Engineer: The target is a NUDIX domain-containing protein from the Terrabacteria group: MKQLVKIQRDIPWLPKPGEGRIYITDEIPANGTCASAFGFVFQGDQVLLTRLRNRDWDIPGGVIDPGETPEQAAVREVWEETYAHVEIIEPIGIQELELFGPKPERYKWPYPLSVQVYYLCRLVELCPFEATDESFERGFFGPAEARRVPTMVNHDAMYEEGLRRVLKLRG

The starting nanobody, numbered sequentially, is: QVQLQESGGGLVQAGGSLRLSCAASGNTSGIDIMGWYRQAPGKEREFVAGIFADSPNYADSVKGRFTISRDNAKNTVYLQMNSLKPEDTAVYYCAAGEFARLTQYWGQGTQVTVSS

Folding the sequences together gives this model.
Amino acid sequence: MKQLVKIQRDIPWLPKPGEGRIYITDEIPANGTCASAFGFVFQGDQVLLTRLRNRDWDIPGGVIDPGETPEQAAVREVWEETYAHVEIIEPIGIQELELFGPKPERYKWPYPLSVQVYYLCRLVELCPFEATDESFERGFFGPAEARRVPTMVNHDAMYEEGLRRVLKLRG
Amino acid sequence: QVQLQESGGGLVQAGGSLRLSCAASGNTSGIDIMGWYRQAPGKEREFVAGIFADSPNYADSVKGRFTISRDNAKNTVYLQMNSLKPEDTAVYYCAAGEFARLTQYWGQGTQVTVSS
């Protein structure tokens, strides 16, 4: 299943022509296409977010290291950024970033298509948080607050699907 | 974590020029994207110019008048602003980020005022 839910034709920094596309899907492309991985982690109806100093709130995640699977990267990044141990439940979706023109000279990401992968995660253990170079703070956001976070507005279909699934699992 | 420091703002007559600079410091190894946003009083912050992998992009309102460039060795981005208009008056914010994640670091801003 792969359902397109948003097309982003005006990403300011993306080399033109190009676009972003957001899907709800359980179909994850080959690792060579995946650039980064993220985890939607819920405690009840509260989603776990992370923030660096002088930066917006974000979904925990980041670059997939050489030799890592997207799942391993998501688990590692959630730990590094929030001090939460998690297990992958299942994929929620992907964001595709595609360049339609020639590869820029210093472009180091998968070409012409790069993928950011988003997983639903089960919270196993929440450890005491300490601010580090990897993260300034963490927070749990209820639905009203989460829906106002710019990243969650951009990824609203993924957030709502994750919330729906986690509440169904409880019930 | 990354800190961004803008400089070069000020007061200029319409038709004049200014050059903004933004230096990134801290853990900058993952920064792929640097650029400029601006916010006029009572308006939303809007994109001005950005550079990623040596590929510049511009808002339509500034194309042909503004030029963005980047010195990767210094982790510094520049915005050359020519043919300035009163509607360019705003606080200009430097932004930086990684390709793998779309959220950005923000500077504190520098005021640009273009008098008629």

Analyst: All structures and outcomes here are computed predictions, with no measurements behind them.

Engineer: Are I33D, R101H and L102T together expected to increase affinity?

Analyst: No, essentially no change is expected. Binder position 33 still touches target W13. Histidine at 101 gives up arginine's salt bridges to target D58 and E81, while threonine at 102 leaves target W13 and hydrogen-bonds to D58 and T151. The gains and losses may cancel.

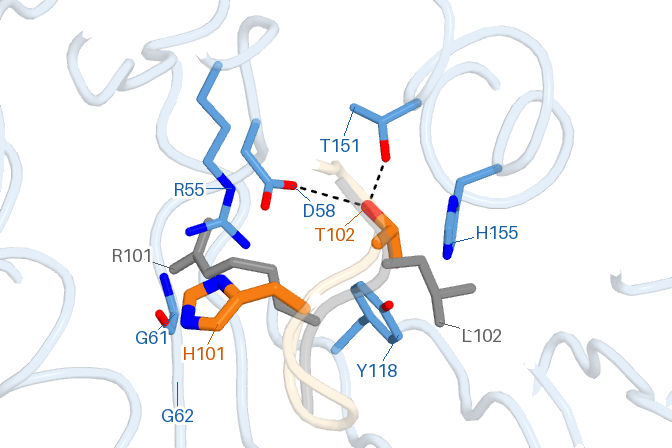
R101H and L102T near target R55, D58 and T151, with old side chains gray, new ones orange and target residues blue. Dashes in these pictures mark polar contacts in a single prediction; the text counts only contacts that most of the models share.

Engineer: Should I prioritize Y105K?

Analyst: There is no particular reason to; predicted binding is about the same. Tyrosine lies against target L52 and R55. Lysine keeps only the R55 contact, bringing two positive charges together without an evident net cost.

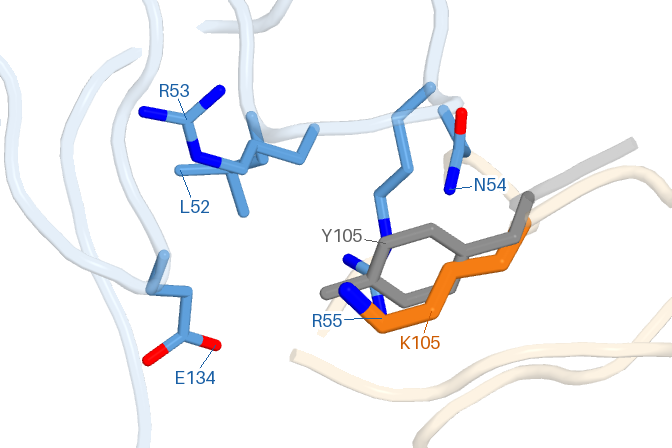
Y105K beside target L52, N54 and R55.

Engineer: What is your verdict on A100P, L102W and Q104L: help, hindrance or neither?

Analyst: A predicted help, so this candidate becomes the baseline. Proline trades alanine's backbone hydrogen bonds with target S36 and Q116 for packing against both and W109. Where leucine at 102 meets only target W13, tryptophan reaches Q8, I11, Q95, L97 and N154, hydrogen-bonding to Q95. Binder position 104 only grazes the target either way. The large ring plausibly fills spare room, though this candidate cannot separate the edits.

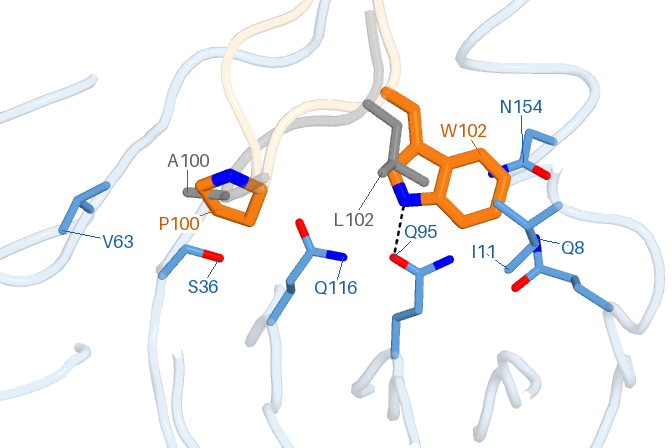
L102W and A100P among target I11, S36, Q95, Q116 and N154.

Engineer: Is I51M expected to increase affinity?

Analyst: No, it should stay about level. Neither side chain makes a lasting contact with the target, which probably explains the indifference.

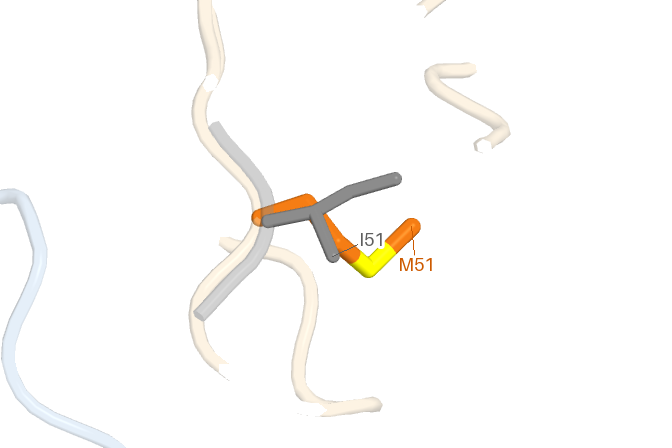
I51M, with no target residue close enough to draw.

Engineer: Should I prioritize F52I, D54S and N57D?

Analyst: No, predicted binding falls sharply. The baseline's F52 contacts target W13, L14, P15, Y107 and W109, whereas isoleucine retains only P15. Serine at 54 loses the salt bridge to target R106. Aspartate at 57 adds one to target K16, apparently too little to compensate.

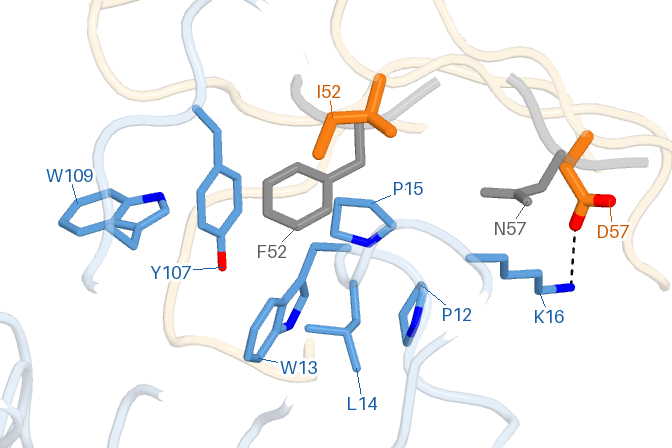
F52I and N57D near target W13, P15, K16 and W109.

Engineer: Do F52E, E98Y and F99G help, hinder or neither?

Analyst: They are a large hindrance in the predictions. Glutamate at 52 keeps only target P15 and Y107, placing a charge on a mostly nonpolar patch. Tyrosine at 98 forfeits a salt bridge to target R55. Glycine at 99 replaces ring packing against target L97 and W109 with a backbone hydrogen bond to W109. Any of these could contribute.

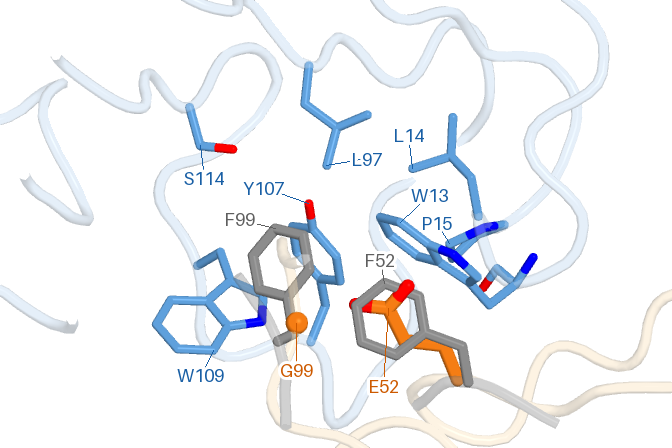
F52E and F99G near target P15, L97, Y107 and W109.

Engineer: Would you expect G50Y to raise affinity?

Analyst: No, a large decrease is expected. Glycine has no stable target contact, and tyrosine merely brushes target P12, L14 and P15. Meanwhile binder F52, A53 and D54 lose packing against target W13, Y107 and R106, respectively, suggesting that the added bulk displaces their loop, CDR2.

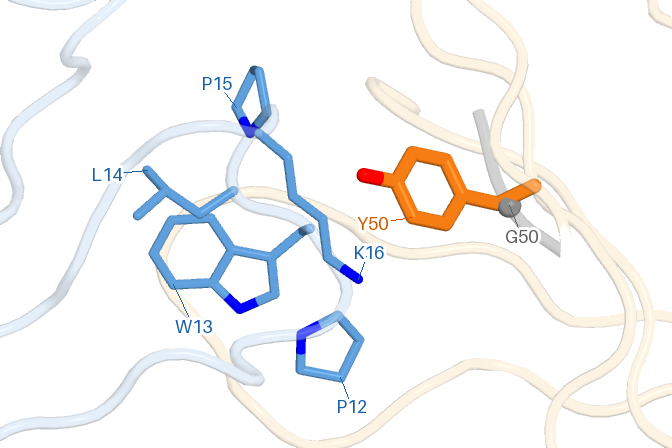
G50Y beside target P12, L14 and P15.

Engineer: Does a candidate with D32P, F52Y and D54Y deserve priority?

Analyst: No, modelled binding is far weaker. The edits at 32 and 54 remove salt bridges to target K108 and R106. Tyrosine at 52 keeps target P15 and Y107 and gains P104, but leaves W13, L14 and W109. Both charge pairing and nonpolar packing may matter here.

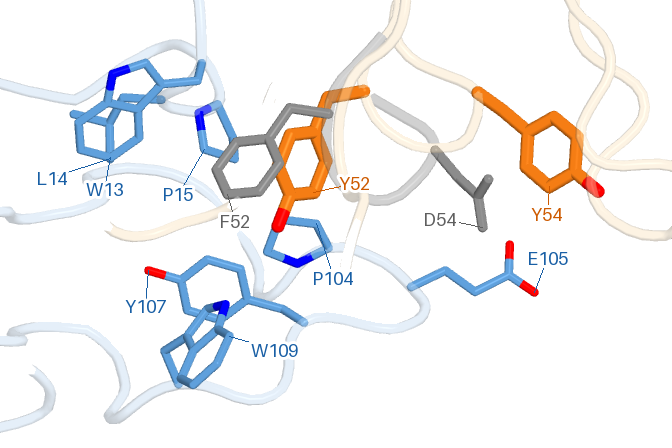
F52Y and D54Y near target W13, P15, P104, E105 and Y107.

Engineer: What is your verdict on D54E, F99G and Y105H?

Analyst: A large predicted hindrance. Glutamate at 54 keeps the negative charge, yet loses target R106 and sits near the similarly charged E105. Glycine sheds the packing against target L97 and W109. Histidine only skims target R53 and N54, where tyrosine rests on L52, N54 and R55. No single edit can take the blame.

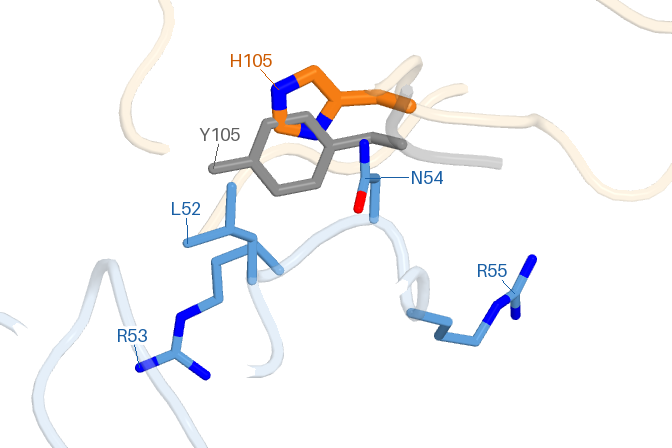
Y105H beside target L52, R53, N54 and R55.

Engineer: Is D54R alone expected to increase affinity?

Analyst: No, a decrease is expected. Arginine swaps the salt bridge with target R106 for one with E105, and binder P100 and Y105 lose some packing. The two bridges seem not to be interchangeable, perhaps because they seat the binder differently.

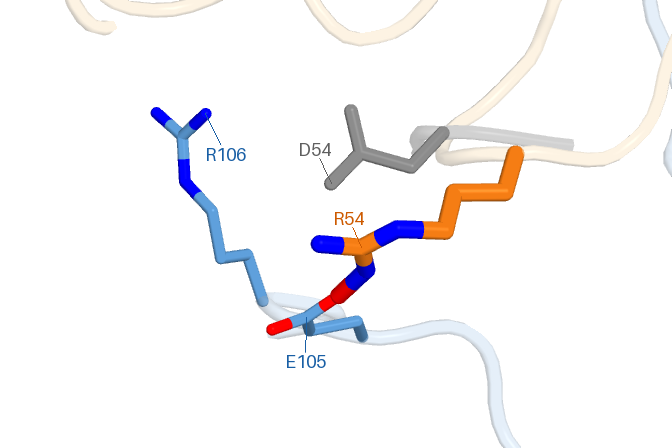
D54R with target E105 and R106.

Engineer: Should I prioritize T103S?

Analyst: Yes, predicted binding rises, and this becomes the baseline. Serine keeps threonine's hydrogen bond to target D58 and adds one to R55, while binder W102 gains contact with target T151 and H155. Dropping a methyl group may let the CDR3 loop settle better against this polar patch.

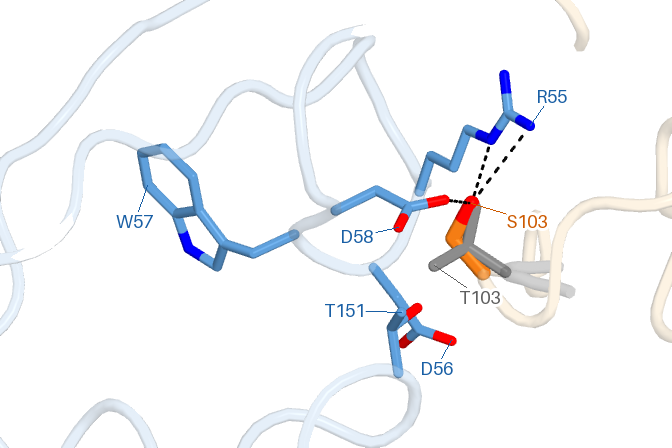
T103S among target R55, D56 and D58.

Engineer: Is W102L a help, a hindrance or neither?

Analyst: A hindrance to predicted binding. Leucine retains target W13, N154 and H155 but loses Q8, I11 and T151. This reversal isolates position 102 and supports the idea that tryptophan's reach matters.

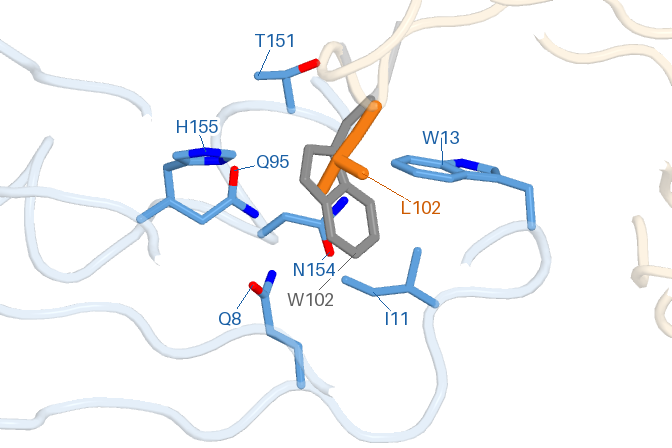
W102L among target Q8, I11, W13, T151 and H155.

Engineer: Are N57G, W102F and Y105V expected to increase affinity?

Analyst: No, they are expected to lower it. Glycine loses asparagine's hydrogen bonds to the target backbone at P12 and L14. Phenylalanine misses target Q8 and T151, and valine keeps only target R55. Each smaller side chain gives something up, so the cost may be shared.

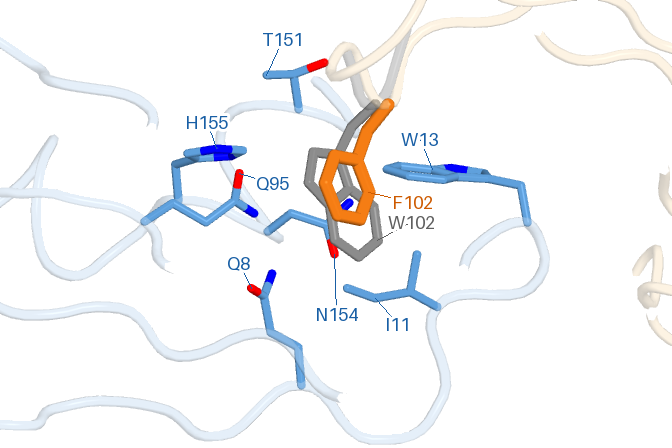
W102F among target Q8, I11, W13, T151 and N154.

Engineer: Should Y105L be high on my list?

Analyst: No, computed binding falls. Leucine holds target N54 but loses L52 and R55, and binder Q1 also loses its contacts with target L52 and R53. Tyrosine probably covers this stretch better, although lysine's neutral result in the starting design shows that a ring is not always required.

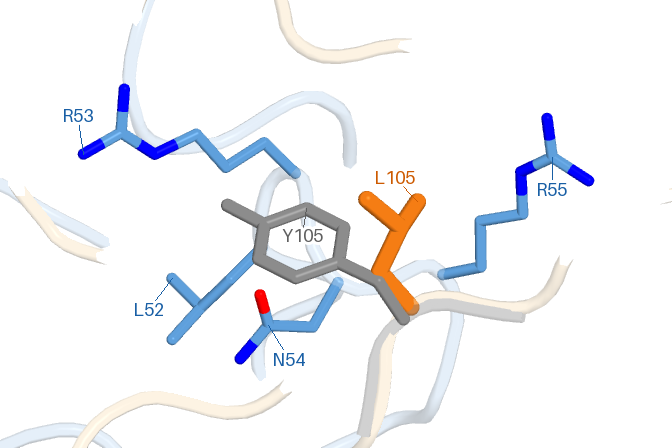
Y105L beside target L52, N54 and R55.

Engineer: And your verdict on F52L?

Analyst: A predicted help, and it joins the baseline. Leucine keeps target W13, P15 and W109 while letting go of Y107, and binder N57 gains packing against target P12. The contacts do not clearly explain the gain. Leucine may simply fit better while still touching both tryptophans, which isoleucine, glutamate and tyrosine fail to do in their candidates, though those carry other edits too.

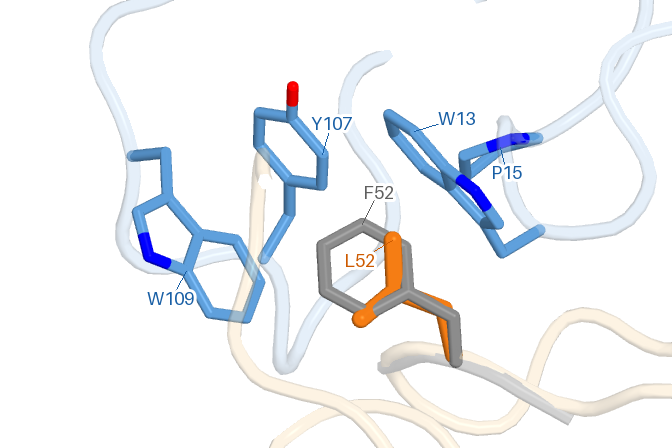
F52L among target W13, P15, Y107 and W109.

Engineer: Which design is best overall?

Analyst: The one carrying F52L, A100P, L102W, T103S and Q104L. Its interface is confidently modelled, and it is predicted to bind far better than the starting nanobody: QVQLQESGGGLVQAGGSLRLSCAASGNTSGIDIMGWYRQAPGKEREFVAGILADSPNYADSVKGRFTISRDNAKNTVYLQMNSLKPEDTAVYYCAAGEFPRWSLYWGQGTQVTVSS

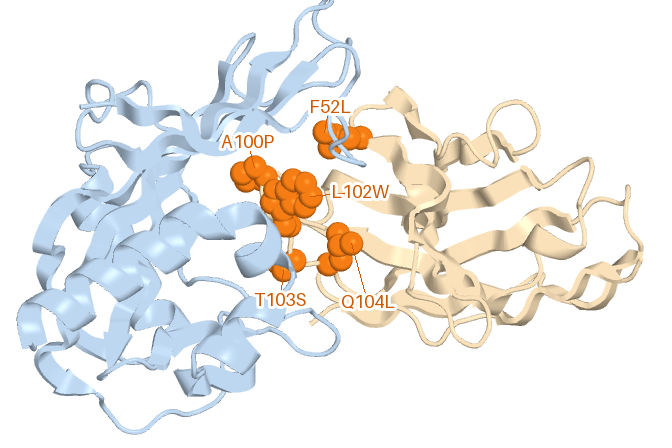
The final complex, with the target pale blue, the binder pale orange and side chains that differ from the start as orange spheres.

Engineer: What does this target want from a binder?

Analyst: The predictions favor tryptophan at binder position 102, spanning target I11, W13, T151 and N154; a small hydrogen-bonding serine at 103, beside target D58; and leucine at 52, against target W13, P15 and W109. They also favor keeping aspartate at 54 for target R106 and tyrosine at 105 for target L52, N54 and R55.

Support is less direct for binder F99 and P100 as packing residues, N57 as a hydrogen-bond partner, and D32 and R101 as salt-bridge partners, since these change only alongside other positions. The same caution applies to binder L104.

The predictions argue against bulk at binder position 50, charge reversal at 54, leucine at 102 or 105, and combinations that strip both nonpolar packing and existing salt bridges.